Q: What is the target, and where does the binder sit?

A: It is the twitching motility protein PilT from Sphingomonadaceae, possibly just one domain. The site combines a largely hydrophobic helical surface with neighbouring loops.

Q: The target's sequence is: MRLLLDTHALIWWLEDSPHLGPVSRALIADADNDVLVSIVSLWEITIKWWVGKLAQSGSHFAELLDDQRIDLLPVTAEHIRALDTLAFHHGDPFDHLILAQAERERLMVVTSDRQMALYGVPCIEAAK

The starting 64-residue minibinder is: MTEEQEKEVKKLAKRVVRAVRYGKRTGDYSQSVEKFEELEDYLYSNLTPMEAIEVLLALGPYLQ

A model of the two together, with the target as the first chain:
């Protein structure tokens, strides 16, 4: 499987949080699966760290990802074009870009946000 | 972005920057969290996803 972690799923995986369910943990830990994280999630984390919403910076999480050899997905022009085909909802712009990347790259999104399933992109429940 | 949206974004962003600088000086980040959430609410309700991302990225150098 090719998995794209959303920002919360990424944080929960790297912090070993019980919010990440055992099914999702098994999928992420399976060496036969390709696990990716968007660079957009690192930007979101860093901004939230600067304002005091998160205790750790994006660079801290980037070091942890490198240790686990989880691939970072850059933003491309094709990902920006994919935004044109998503249904418009008012909400988190980082989530919209992550969904556009998942659609373009044919990735399954690991998320606990039910609103992400509304865009028609394959999703895996992070809490399970 | 409209001219009115740009004015509102600049106002909200300036409040975030001031609150973060206060937080760095004092260790009290409660105002920076509150002001950032006010900015987010405006962005999410009034701008496209790409416009909102551009604002948040442009804000970054001022928060560091």
């Amino acid at each position: 499987m090719r998995l794209l972690l959303d920002t919360h799923a990424l944080i929960w995986w790297l912090e070993d949080s019980p919010h990440l369910g055992p099914v999702s943990r098994a999928l992420i830990a399976d060496a036969d699966n390709d696990v990716l994280v968007s660079i957009v999630s690192l930007w979101e984390i860093t901004i939230k760290w600067w304002v005091g919403k998160l205790a750790q910076s994006g660079s801290h999480f980037a070091e942890l990802l490198d240790d686990q050899r989880i691939d970072l997905l850059p933003v491309t022009a094709e990902h920006i074009r994919a935004l044109d085909t998503l249904a418009f909802h008012h909400g988190d712009p980082f989530d919209h870009l992550i969904l556009a990347q998942a659609e373009r790259e044919r990735l399954m999104v690991v998320t606990s946000d039910r609103q992400m399933a509304l865009y028609g992109v394959p999703c895996i429940e992070a809490a399970k | 972005m409209t001219e009115e949206q740009e004015k509102e974004v600049k106002k909200l962003a300036k409040r975030v920057v001031r609150a973060v600088r206060y937080g760095k000086r004092t260790g009290d980040y409660s105002q920076s969290v509150e002001k950032f959430e006010e900015l987010e609410d405006y962005l999410y309700s009034n701008l496209t996803p790409m416009e909102a991302i551009e604002v948040l990225l442009a804000l970054g150098p001022y928060l560091q």

How do they meet?

A: All structures and outcomes here are computed predictions, not measurements. The binder's second and third helices cover two main target stretches, W43 to K53 and F88 to L97. Each design is compared with the baseline, the best binder so far.

Q: Does the binder swap L57I favour binding or disfavour it?

A: Neither, the prediction suggests, so the baseline stays. Both side chains rest against target W43 from the third helix. Binder I53 and L56 also gain contact with that ring, without evident benefit.

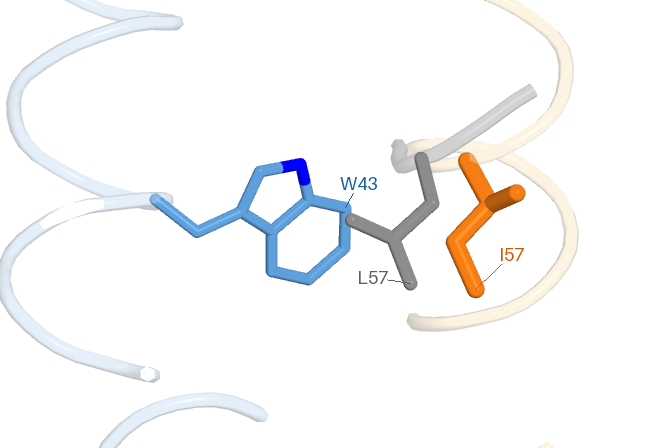
L57I beside target W43, with the old side chain gray, the new one orange and target residues blue. Each close-up shows one of several predicted models, with close polar atoms joined by dashes; the text counts only contacts that most of the models share.

Q: My colleague thinks I53L/G60S binds more poorly than the baseline. Is that true?

A: No, it is predicted to bind far more strongly and becomes the baseline. In the third helix, L53 keeps target P93 and L97 and adds W43 and F94. Where glycine only grazed target W50, S60 packs against it and hydrogen-bonds to W43. Better hydrophobic fit and the new bond could both contribute.

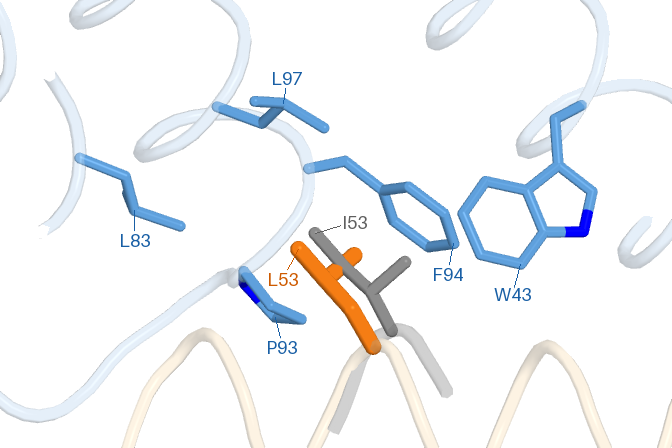
I53L among target W43, L83, P93, F94 and L97.

Q: Is A52Y an upgrade or a downgrade?

A: A predicted downgrade. Tyrosine touches target P93 as alanine did, but binder S32, Y44 and L53 lose packing against target V51, P93 and F94 respectively. The ring may be too bulky for this third-helix position.

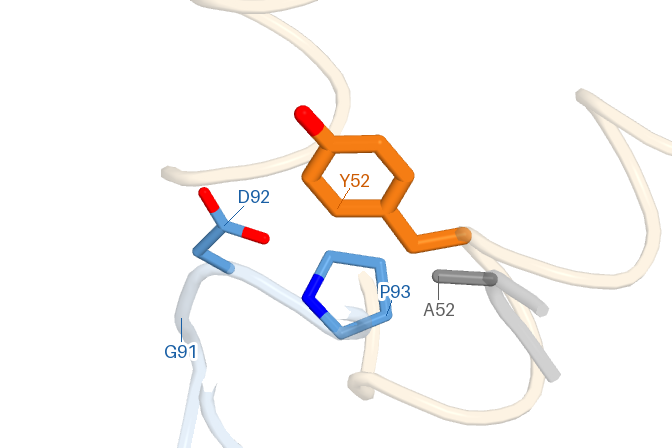
A52Y beside target G91, D92 and P93.

Q: Rank S32F/Q64W against the baseline: which binds more strongly?

A: The baseline, by a wide predicted margin. Its second-helix S32 hydrogen-bonds to the backbone of target V51, and its terminal Q64 lies against target W50. Phenylalanine cannot make that bond, but the variant has no reliable placement, so the cause is uncertain.

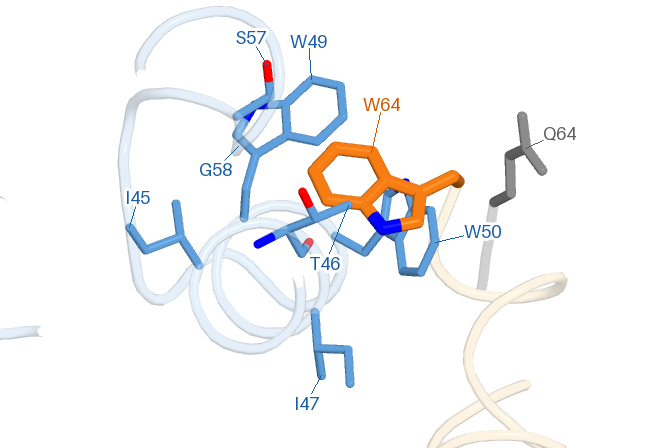
Q64W laid onto the earlier design's pose, near target T46, W49 and W50.

Q: In the model, does S60L tighten or loosen the complex?

A: It loosens it greatly. Leucine touches target W43, I47 and W50 but gives up the hydrogen bond to W43, while binder S32 and L53 lose some packing. A small polar group seems to suit this spot better than extra hydrophobic surface.

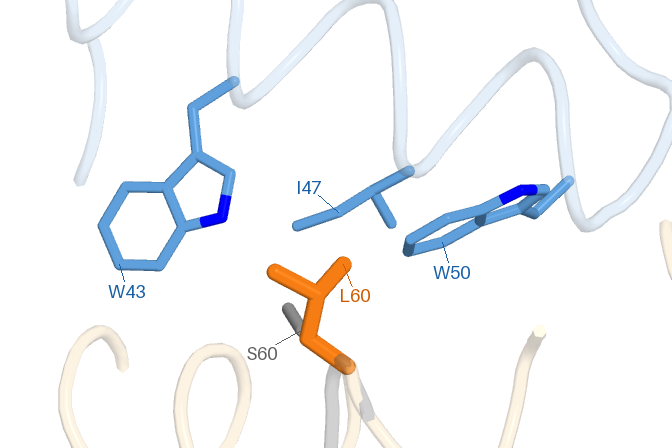
S60L beside target W43, I47 and W50.

Q: What happens to binding when the binder carries L56F?

A: Predicted binding improves, and the swap is kept. Leucine met target F94 from the third helix; phenylalanine also reaches W43, I47 and P93. Its broad ring plausibly bridges the two hydrophobic stretches. Binder F36 gains contact with target K53 too.

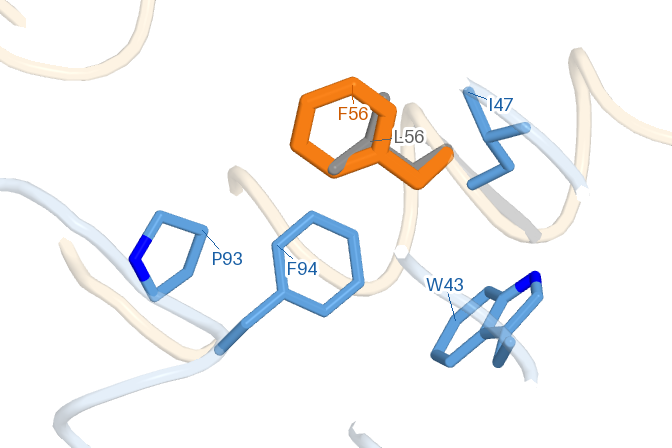
L56F among target W43, I47, P93 and F94.

Q: Does S32N/L63I favour binding or disfavour it?

A: It strongly disfavours it in the model. The swaps alter the serine bonded to target V51 and the third-helix leucine lying against target W50. The design cannot be docked with confidence, so there are no new contacts to explain the loss.

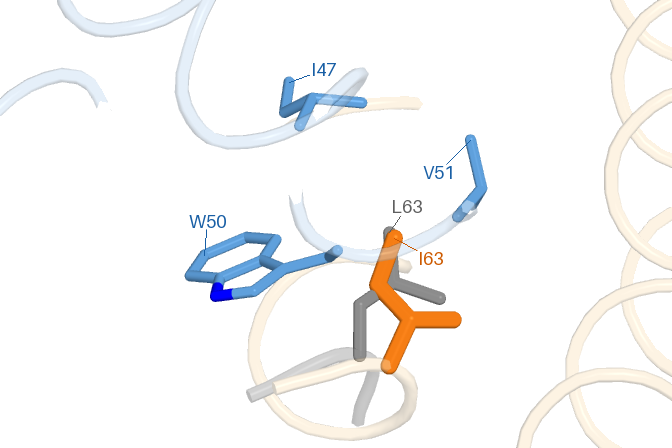
L63I near target I47, W50 and V51.

Q: My colleague expects M50L to weaken binding. Do you agree?

A: No, predicted binding is comparable, and the baseline stands. Near the start of the third helix, either side chain only brushes target L83, so probably little is at stake.

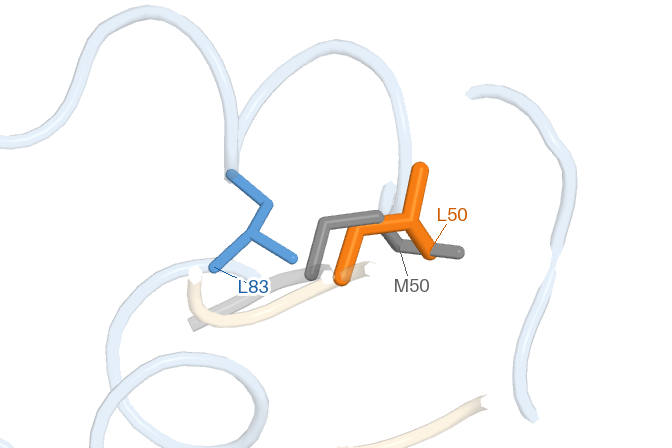
M50L beside target L83.

Q: Would A52R/F56M be an upgrade or a downgrade?

A: A large computed downgrade. A long, charged residue replaces the alanine against target P93, and the ring spanning target W43 to F94 disappears. Either could hurt, but the new binding geometry is too uncertain to say.

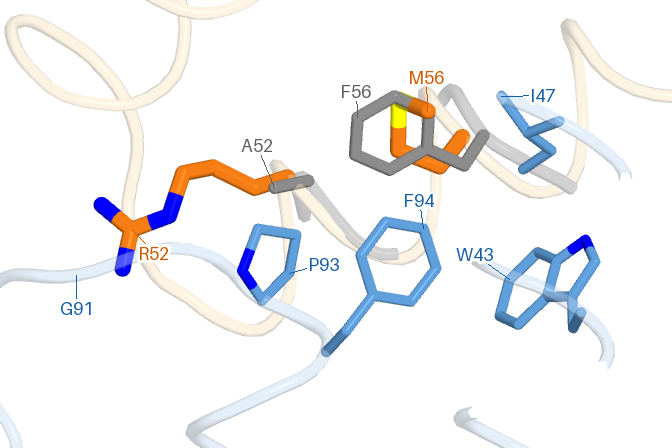
A52R/F56M near target W43, I47, G91, P93 and F94.

Q: Which binds more strongly, V33I/F36A or the baseline?

A: The baseline is predicted to be far stronger. In the second helix, F36 covered target I47, V51 and K53, whereas alanine reaches only V51. Binder I33 keeps target K53 and adds G52. Losing the ring is a plausible cause, though neither swap is tested alone.

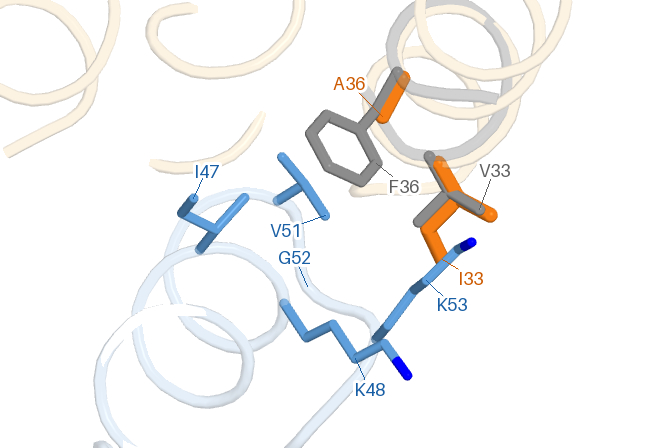
V33I/F36A beside target I47, V51, G52 and K53.

Q: Does S60V/L63V tighten or loosen the modelled complex?

A: It loosens it sharply. Both valines still touch target W50, and binder V63 adds target V51, but the hydrogen bond to W43 is gone. Binder F36 and L53 also lose contacts, suggesting a wider disturbance of the fit.

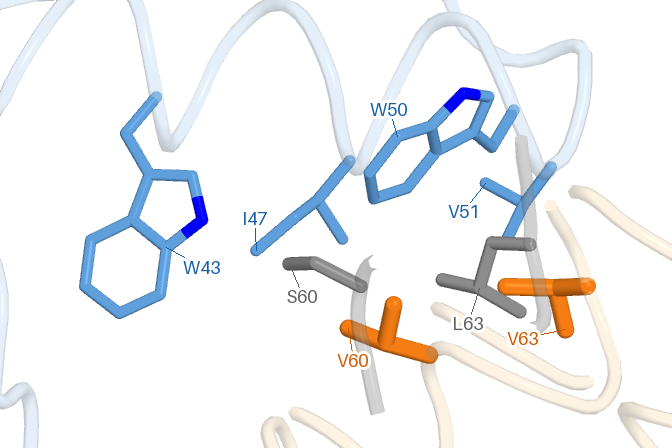
S60V/L63V beside target W43, I47, W50 and V51.

Q: What happens to binding with V16F/Q64F?

A: It is expected to deteriorate badly. In the baseline, first-helix V16 skims target V51 and Q64 leans on target W50. The added rings might crowd this edge, but the model offers no dependable arrangement to confirm that.

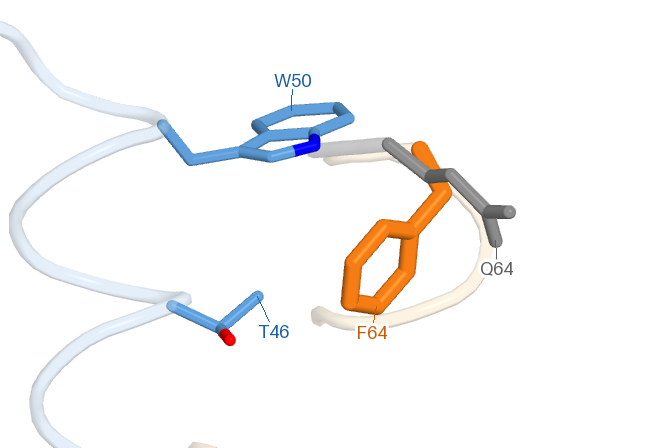
Q64F near target T46 and W50.

Q: Is binding favoured or disfavoured by E37Q/A52L?

A: Heavily disfavoured, by prediction. Neutral glutamine cannot keep the second helix's salt bridge from E37 to target K53, and leucine adds bulk beside target P93. With the binder's placement unresolved, both remain possible causes.

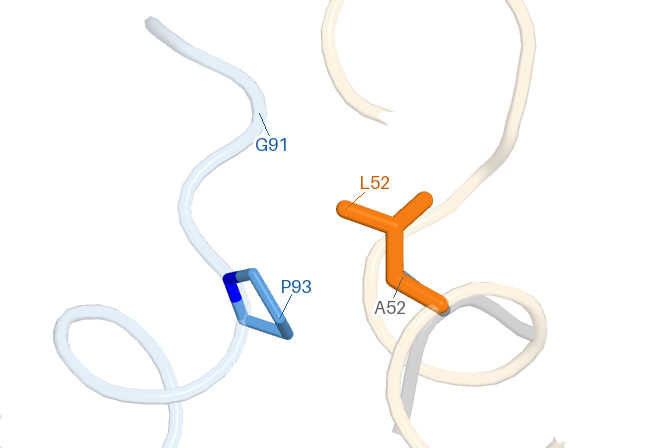
A52L near target G91 and P93.

Q: Is P49I/L57A a poorer binder than the baseline, as my colleague suspects?

A: No, it is predicted to bind more strongly, and both swaps carry forward. At the start of the third helix, proline touched target F88, P93 and H96. Isoleucine trades F88 for L83, H89, H90 and G91, and forms a backbone hydrogen bond with H89, possibly using the amide hydrogen that proline lacks. Binder L47 gains a backbone bond to target H90, while A57 still touches target W43. The loop contacts may explain the gain, though the swaps come together.

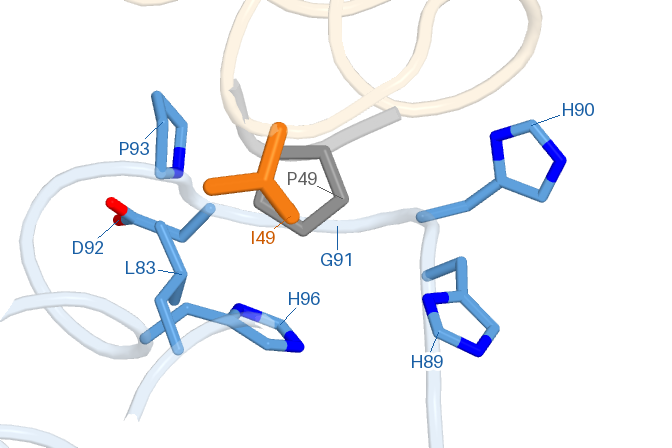
P49I beside target L83, H89, H90, G91, P93 and H96.

Q: Is N46L a step up or down?

A: Neither; it is a sideways move in the model and is not kept. At the end of the second helix, both residues scarcely reach target H90, so added hydrophobic surface probably has little to cover.

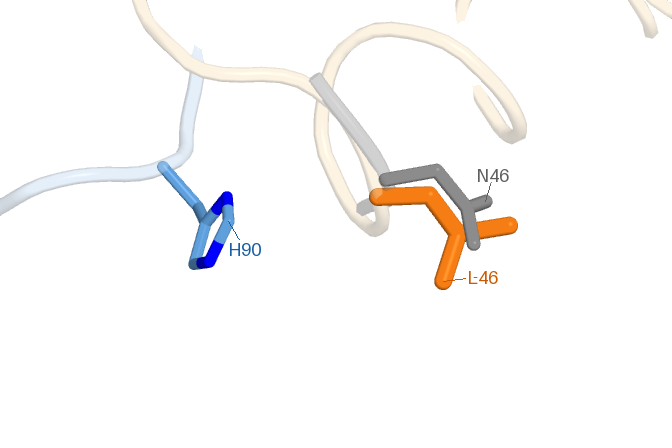
N46L beside target H90.

Q: How does I49P/F56L rank against the baseline?

A: The baseline has stronger predicted binding. With these starting residues restored, the hydrogen bonds to target H89 and H90 vanish, and binder position 56 loses target I47 and P93. This fits a role for both positions without separating them.

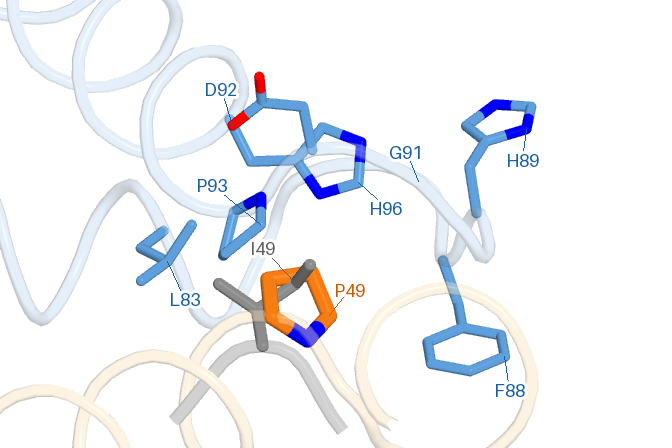
I49P beside target F88, H89, P93 and H96.

Q: Does L47Q/S60L make the modelled complex tighter or looser?

A: Much looser. In the binder's loop, Q47 keeps the backbone bond to target H90. Leucine again adds target I47 but forfeits the bond to W43, and binder F56 loses that ring too. S60L was harmful alone, so it may suffice here.

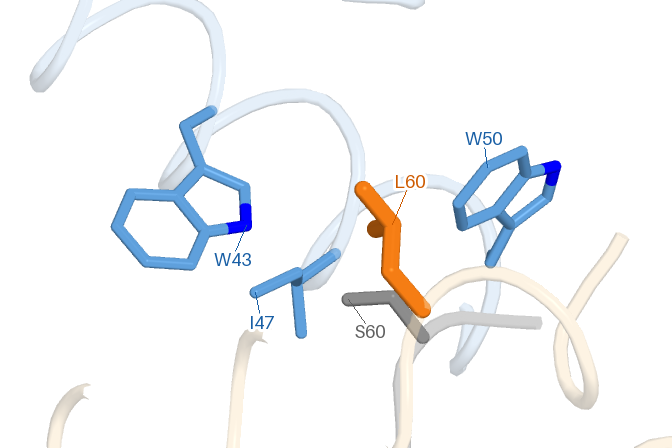
S60L among target W43, I47 and W50.

Q: What does S32T do to binding?

A: Predicted binding deteriorates steeply. Threonine still touches target V51 but loses the hydrogen bond to its backbone, despite retaining a hydroxyl. Binder V20 and V33 also lose target V51 and G52 respectively. The extra methyl may prevent a close approach.

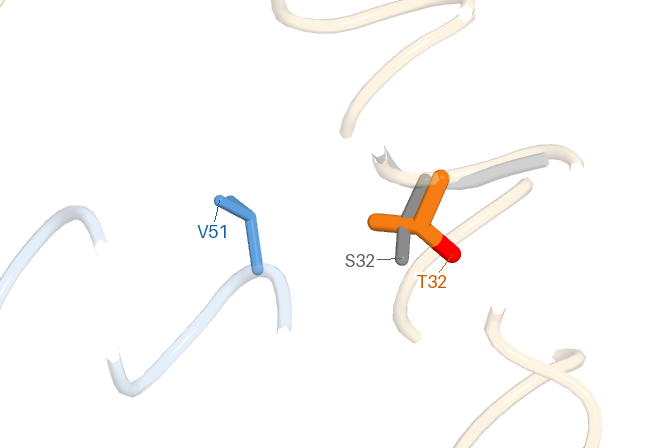
S32T beside target V51.

Q: Does A52M/S60I favour binding or disfavour it?

A: It greatly disfavours predicted binding. Methionine reaches target G91 as well as P93, and isoleucine touches target W43 and W50 without serine's hydrogen bond. Backbone bonds from binder Y44 and L47 to target G91 and H90 also disappear, suggesting that the added bulk shifts the binder.

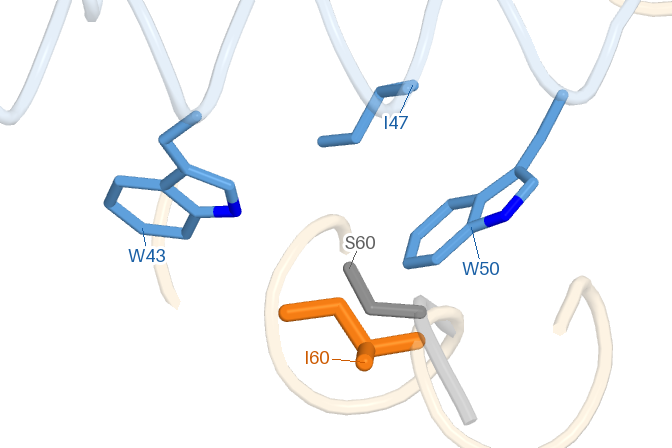
S60I near target W43, I47 and W50.

Q: Which design is best overall?

A: I53L/G60S/L56F/P49I/L57A, which is predicted to bind far better than the start, with a confidently modelled interface. Its sequence is: MTEEQEKEVKKLAKRVVRAVRYGKRTGDYSQSVEKFEELEDYLYSNLTIMEALEVFAALSPYLQ

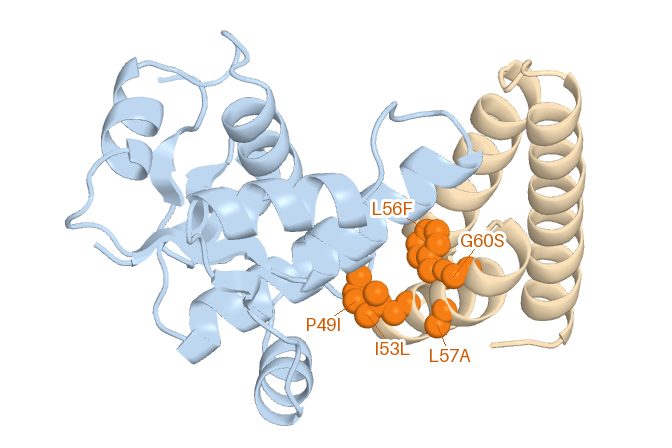
The final complex, with the target pale blue, the binder pale orange and side chains that differ from the start as orange spheres.

Q: What does this target want from a binder?

A: The predictions favour a hydrophobic centre flanked by well-placed hydrogen bonds. Aromatic binder F56 spans target W43, I47, P93 and F94, and is the only gain isolated by a single swap. Binder L53 and F36 extend that packing, and E37 pairs with target K53. Binder I49, L47 and Y44 engage the target's H89 to G91 loop through backbone bonds, which argues against proline at 49.

They also favour small residues at close approaches: serine at binder 32 and 60, bonding to target V51 and W43, and alanine at 52 against target P93. Conservative swaps at binder 50 and 57, or leucine at 46, change little. Avoid enlarging 32, 52 or 60 and, on the less direct evidence of paired swaps, removing the rings at 36 and 56 or adding one at 64.